Mutations in a minibinder against a bacterial type 1 glutamine amidotransferase

The target is a type 1 glutamine amidotransferase from bacteria. Its binding site is formed mostly by loops, with contributions from helices and strands, and mixes aromatic side chains with charged ones.

Target sequence: MSASPGRSVALLVEDWFEDLEFWYPYYRLQEAGYQTVVVGPEVRSYRGKHGLAAKATLAADRTSAASFAGLFIPGGYAPDRMRRSPALVALVREVHALNRPIAAICHGGWMLISAGLVRGRRLTSFFSIRVDLENAGARWVDEPVVVDGNLVTAQKPDDLPQLCPMFIELLNRENDRS

Starting minibinder, 69 residues: SRLLDKFLDLLRQAKNAQESDAVEFYLISLNDNLPEDDKETDEEITEFFKLLDEIQDEFDRIERARRRR

The two are predicted to dock like this:
Amino acid sequence: MSASPGRSVALLVEDWFEDLEFWYPYYRLQEAGYQTVVVGPEVRSYRGKHGLAAKATLAADRTSAASFAGLFIPGGYAPDRMRRSPALVALVREVHALNRPIAAICHGGWMLISAGLVRGRRLTSFFSIRVDLENAGARWVDEPVVVDGNLVTAQKPDDLPQLCPMFIELLNRENDRS
Amino acid sequence: SRLLDKFLDLLRQAKNAQESDAVEFYLISLNDNLPEDDKETDEEITEFFKLLDEIQDEFDRIERARRRR
């Protein structure tokens, strides 16, 4: 690792994302001094479940994991579409390989499964995908937010005000080292 | 439309959160493959998601009550 990560955080996007789980962290991370870089399978506008749109400014196959201090995976239906993109799955895996913070909320845990990150880990999610995570080898925990090393996970939009400060704390630790 | 109406009925019949997720998956997948003029509007899809959210909140309450027993 020849260079420290900057203050950019990858925020993943796909159609039918949960509007709050995308837009709350988008602005909350900016408030904390991080630049959110919206990454989708393509550079285009994506639609949320509840009527807000989000523009990806970077396509996943044009990314470098070394450029990101961390990565955030919103929920909704979007993670089911995200996991069909090998480039997005690879980005998650590669950010994890650098031991950089990864946050996932709601159905975002499907991306953690696809990236092969969950075996032996303590985490949470929207309750409907608990069985998927457990079958993939995770220890699912019924808490609003769960931190395990570089992974921080949460269940639903109400948990965002607890999730985001914990994720930012992990990001700040890495940034302070650099 | 008839497609959305059928999927709203399936959603109301879902017995747990996994079934309601599956109904969503099939609706969105089928809609993506329709000709553009036949696709459900974004407003109609958003209405489906509103009902889905309400139903999944209820399943969450039921599951939490069962685990406390």

The binder meets the site with its second and third helices, which run from target Trp16 and Tyr77 at one end to target Phe126 and Phe127 at the other. All structures and binding effects described here are computed, and none has been measured. Each mutant is compared with the baseline, the best design up to that point.

The first mutant is Ile45→Arg, in helix 3, where the isoleucine rests against target Trp16. The mutation is predicted to destabilize the complex greatly, and the starting design remains the baseline. The model cannot place this mutant reliably, so its contacts are unknown. A plausible reason is the cost of putting a charge where a nonpolar side chain covers the tryptophan ring.

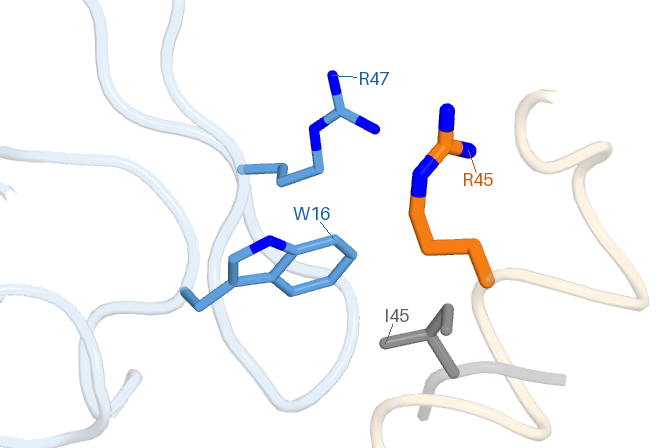
Ile45→Arg is overlaid on the baseline pose, with the old side chain gray, the new one orange and target Trp16 and Arg47 blue. Each close-up shows one of several predicted models, with close polar atoms joined by dashes; the description keeps to bonds found in a majority of the models.

Asp42→Glu/Phe49→Leu changes two helix 3 residues. Asp42 forms a salt bridge with target Arg47, and Phe49 lies against target Trp16, Lys49 and Tyr77. Computed binding goes down sharply, and the pair is dropped. No dependable bound structure emerges. Leucine may fill the ring's space poorly, or the longer glutamate may misalign the salt bridge.

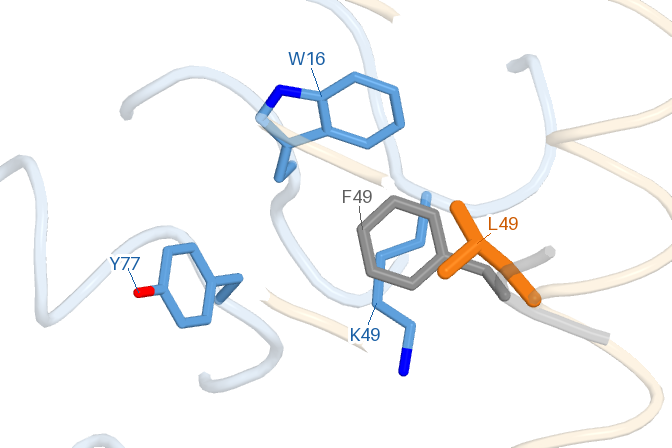
Phe49→Leu is shown with target Trp16, Lys49 and Tyr77.

Glu24→Gln/Ile45→Leu neutralizes a helix 2 glutamate that touches target Tyr77 and reshapes the side chain on target Trp16. By the model, this mutant is far less likely to bind, and neither mutation is kept. Its position on the target is uncertain. Both substitutions are conservative, which suggests that the charge at 24, the shape at 45 or both matter a good deal.

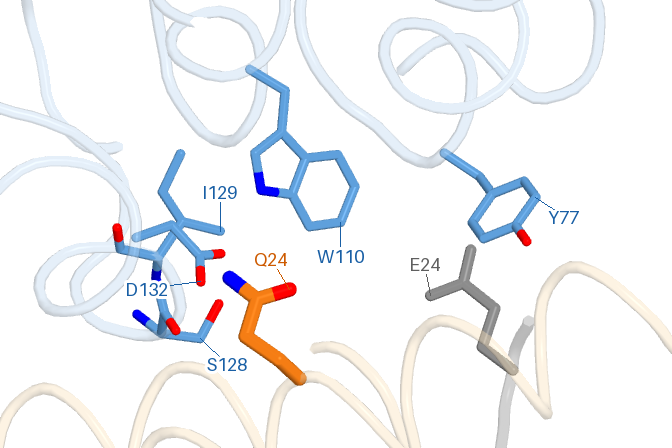
Glu24→Gln is laid onto the baseline pose near target Tyr77, Trp110, Ser128, Ile129 and Asp132.

Ala17→Gly/Glu63→Asp shortens two side chains at the other end of the site. Ala17 in helix 2 contacts target Phe127 and Ser128, and Glu63 in helix 3 also meets Phe127. Computed binding is essentially unchanged, so the baseline stays. Gly17 only grazes the alanine's partners, Asp63 still reaches Phe127, and binder Thr46 loses a hydrogen bond to the backbone of target Lys49. This region seems to tolerate trimming, although opposing effects could be cancelling.

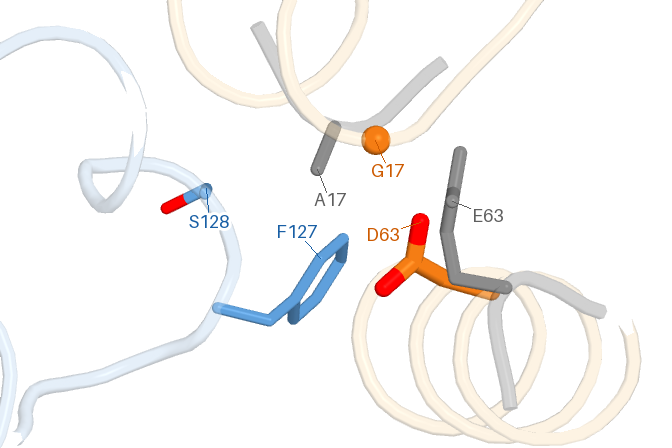
Ala17→Gly and Glu63→Asp are shown beside target Phe127 and Ser128.

Ile28→Val removes one carbon from a helix 2 residue that sits against target Trp16 and Tyr77. The mutation is predicted to destabilize the complex and is discarded. The model gives no trustworthy arrangement of the two chains. Valine is also nonpolar and branched, so its shorter reach toward the aromatic rings is the likely cause.

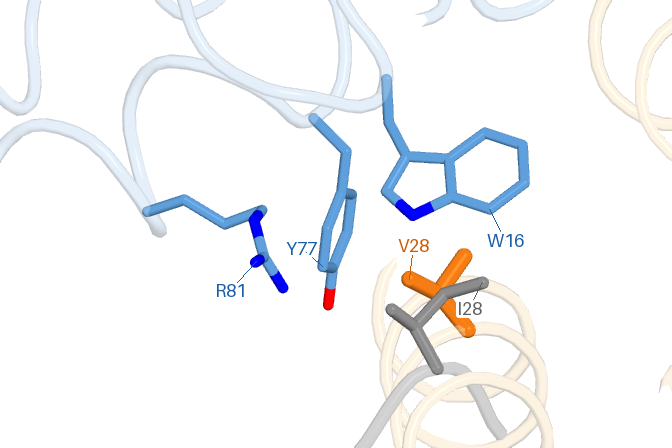
Ile28→Val appears with target Trp16, Tyr77 and Arg81.

Asp32→Tyr replaces the helix 2 aspartate that forms a salt bridge with target Arg81. Computed binding falls steeply, and Asp32 stays. Where the tyrosine would sit cannot be read from the uncertain structure. A bulky neutral ring cannot supply the same charge pairing, and it probably suits the surface around target Arg81 and Arg84 less well than a small acid does.

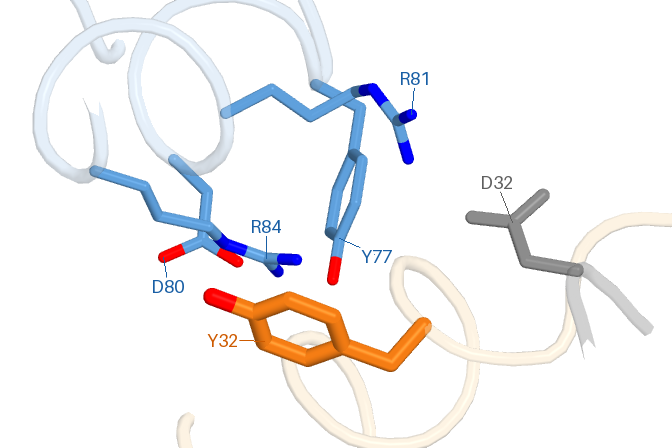
Asp32→Tyr is superimposed on the baseline pose with target Tyr77, Asp80, Arg81 and Arg84.

Ile28→Thr/Asp42→Leu/Arg67→Val spans the interface. Ile28 touches target Trp16 and Tyr77, and Asp42 pairs with target Arg47. Arg67, late in helix 3, pairs with target Asp142 while lying near the like charge of target Arg130. The model rates this mutant less likely to bind, and the baseline holds. There is no reliable placement to inspect. Polarity beside the aromatic rings or the removal of either salt bridge could be responsible.

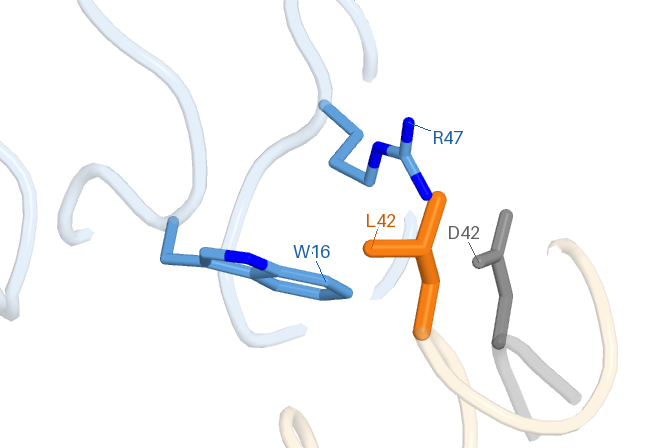
Asp42→Leu is overlaid on the baseline pose next to target Trp16 and Arg47.

Ile45→Met returns to the helix 3 isoleucine on target Trp16. This mutation is predicted to stabilize the complex, and the mutant becomes the baseline. Met45 keeps the tryptophan contact. Target Lys49 now forms its salt bridge with binder Glu24 instead of Asp53, and binder Phe25 loses contact with target Asp80. Methionine is uncharged, unlike arginine, and unbranched, unlike isoleucine and leucine, so it may adapt more easily to the ring.

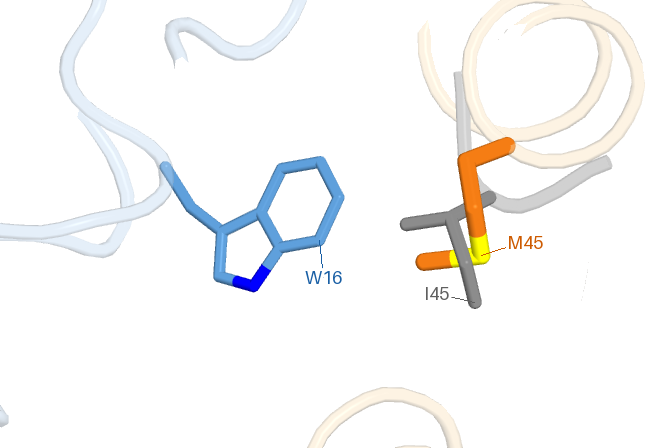
Ile45→Met is shown against target Trp16.

On the Met45 baseline, the next mutant is Ile28→Met/Asp53→Gly/Phe59→Met. Ile28 lies on target Trp16 and Tyr77. In helix 3, Asp53 hydrogen-bonds to target His50 near the like charge of target Glu18, and Phe59 meets target Phe127. Computed binding goes down by a wide margin, and all three mutations are dropped.

Met28 keeps both aromatic partners, but Gly53 and Met59 make no lasting contact with the target. Binder Glu24 and Glu63 come away from target Tyr77 and Phe127, respectively, while binder Phe25 reaches target His107 and binder Asp32 gains a salt bridge to target Arg84. The lost contacts may outweigh the new ones, and glycine may also loosen helix 3.

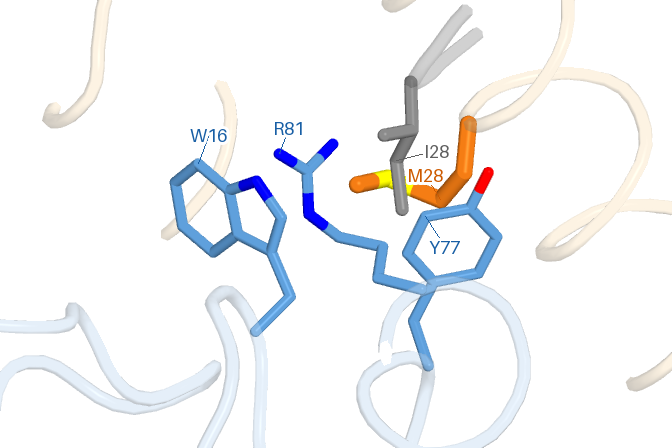
Ile28→Met is drawn with target Trp16, Tyr77 and Arg81.

Asp60→Glu lengthens a helix 3 acid that touches target Phe127 and forms a salt bridge with target Lys156. The mutant is less likely to bind, by the model, and is set aside. Glu60 preserves both interactions, binder Phe25 regains target Asp80, and binder Arg64 is no longer close to the like charge of Lys156. These contacts do not explain the decline.

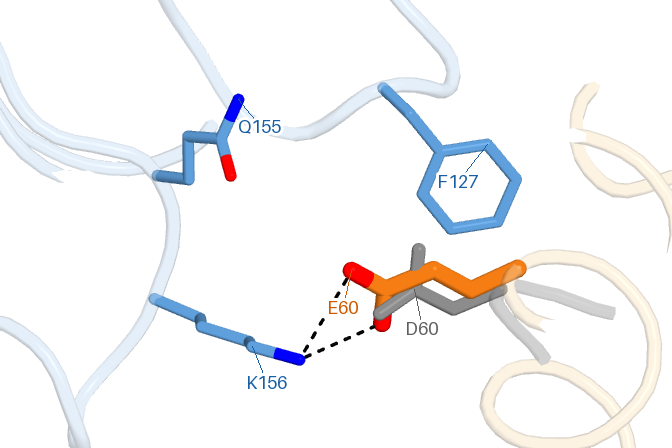
Asp60→Glu is shown among target Phe127, Gln155 and Lys156.

Phe49→Met exchanges the helix 3 ring that, in this baseline, rests on target Trp16 and Lys49. Computed binding goes down, so the phenylalanine stays. Met49 touches the same residues, and binder Asp53 recovers its salt bridge with target Lys49. A flat, rigid ring may fit here better than an aliphatic chain, which would also agree with the earlier mutant containing Leu49.

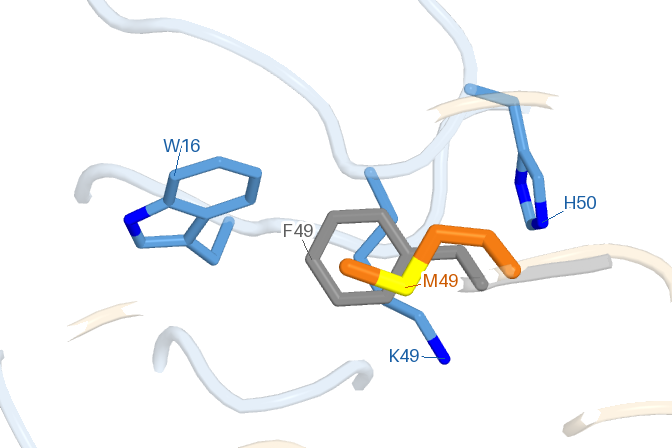
Phe49→Met appears beside target Trp16, Lys49 and His50.

Thr46→Gln/Glu63→Asp alters two positions in helix 3. Thr46 now only brushes target Lys49 and His50, and Glu63 contacts target Phe127. The pair is predicted to stabilize the complex and joins Met45 in the baseline. Gln46 settles against His50, and Asp63 stays on Phe127. Binder Arg67 picks up target Trp140, while binder Phe25 loses a contact with target Trp110. The longer reach of glutamine is a reasonable explanation, since the earlier mutant containing Asp63 makes little difference, but neither mutation is tested alone.

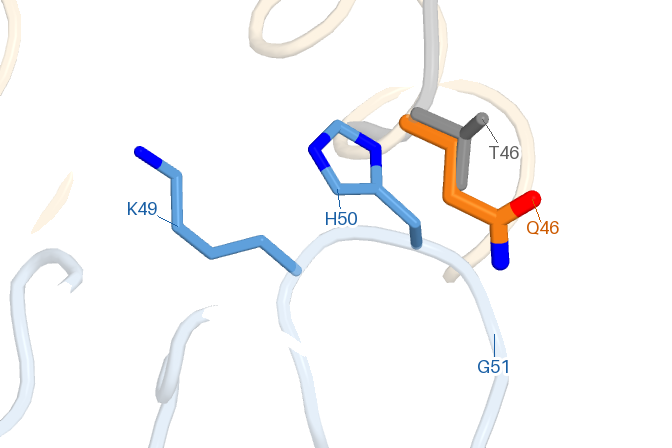
Thr46→Gln is shown with target Lys49, His50 and Gly51.

Phe25→Asp/Asp60→Gln/Arg64→Lys involves both interface helices. Phe25 in helix 2 lies against target Tyr77 and Asp80, and Asp60 touches target Phe127 and pairs with target Lys156. Arg64 in helix 3 hydrogen-bonds to target Gln155, close to the positive charge of Lys156. Computed binding goes up, and all three mutations enter the baseline.

Asp25 keeps contact with Tyr77 and adds a hydrogen bond to it, although it sits near the negative Asp80. Gln60 lies against Phe127 and Lys156 and hydrogen-bonds to the lysine, while Lys64 forms a salt bridge with target Asp142. Binder Phe59 and Arg67 lose their contacts with target Phe127 and Trp140, respectively. Better-matched polar partners and less repulsion near Lys156 may account for the gain, which cannot be assigned to any one mutation.

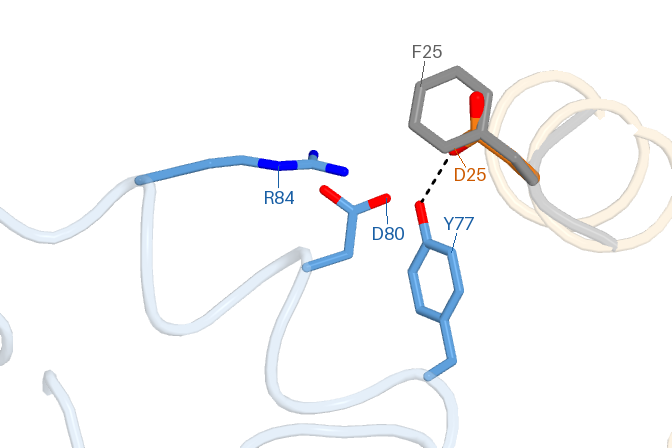
Phe25→Asp is drawn with target Tyr77, Asp80 and Arg84.

Gln56→Phe/Arg67→Met makes two helix 3 positions nonpolar. Gln56 rests on target Phe126, and Arg67 forms a salt bridge with target Asp142 near target Arg130. By the model, the mutant is much less likely to bind, and it is not carried forward. Its bound geometry is unresolved. The new ring may crowd Phe126, or losing the salt bridge may cost more than is gained by easing repulsion from Arg130.

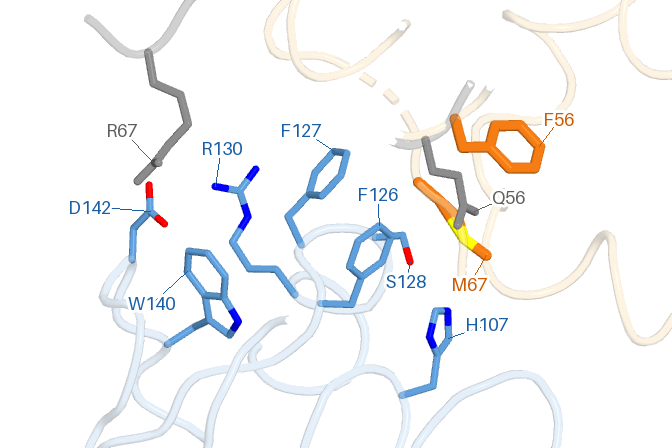
Gln56→Phe and Arg67→Met are laid onto the baseline pose amid target residues including Phe126, Phe127, Arg130, Trp140 and Asp142.

Leu10→Lys changes a helix 1 residue with no persistent target contact. The mutation is predicted to destabilize the complex severely, and Leu10 is retained. Lys10 also stays clear of the target, yet binder Asp21 no longer packs against target His107, and the salt bridge of target Lys49 moves from binder Glu24 to Asp53. The effect is presumably indirect: the leucine may support the helical bundle that positions the binding face.

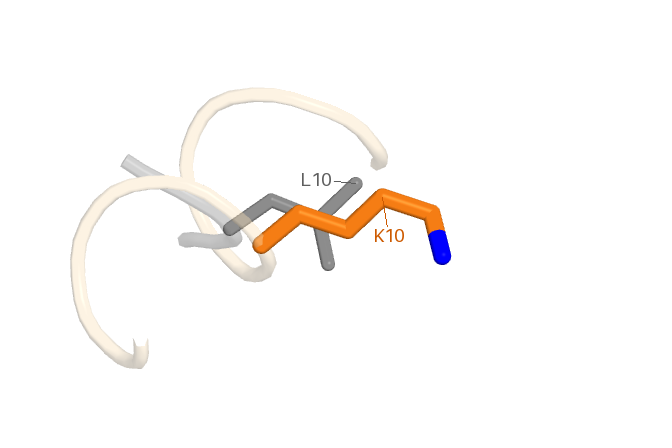
Leu10→Lys is shown with no target residue near enough to draw.

The best design overall carries Phe25→Asp/Ile45→Met/Thr46→Gln/Asp60→Gln/Glu63→Asp/Arg64→Lys. By the model, it is far more likely to bind than the starting design, and its interface is predicted with confidence.

Final sequence: SRLLDKFLDLLRQAKNAQESDAVEDYLISLNDNLPEDDKETDEEMQEFFKLLDEIQDEFQRIDKARRRR

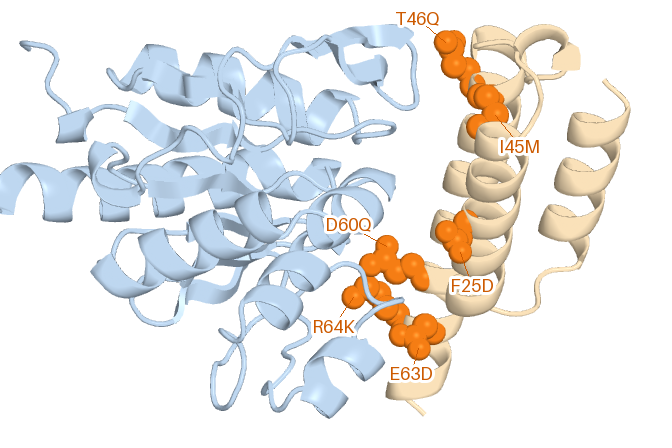
The whole final complex is shown with the target pale blue, the binder pale orange and the side chains that differ from the start as orange spheres.

The predictions favor a binder that covers target Trp16 with closely fitting nonpolar side chains: isoleucine at 28, which also reaches target Tyr77, methionine at 45 and phenylalanine at 49. Around them, they favor acids at binder positions 24, 32 and 42, paired with target Lys49, Arg81 and Arg47, although only position 32 is tested alone. Binder Asp21 hydrogen-bonds to target His107 and Ser128, and binder Asp53 to target His50.

Elsewhere the model prefers mostly polar side chains, on the evidence of combined mutations. Binder Asp25 meets target Tyr77, Gln46 meets target His50, Gln56 meets target Phe126, and Gln60 meets target Phe127 and Lys156. Binder Lys64 and Arg67 pair with target Asp142, while Ala17 and Asp63 make seemingly more forgiving contacts with target Phe127.

The predictions argue against arginine at 45, a smaller side chain at 28, an aliphatic one at 49, tyrosine at 32 and glutamate at 60. They also favor keeping leucine over lysine at position 10, even though it lies away from the target.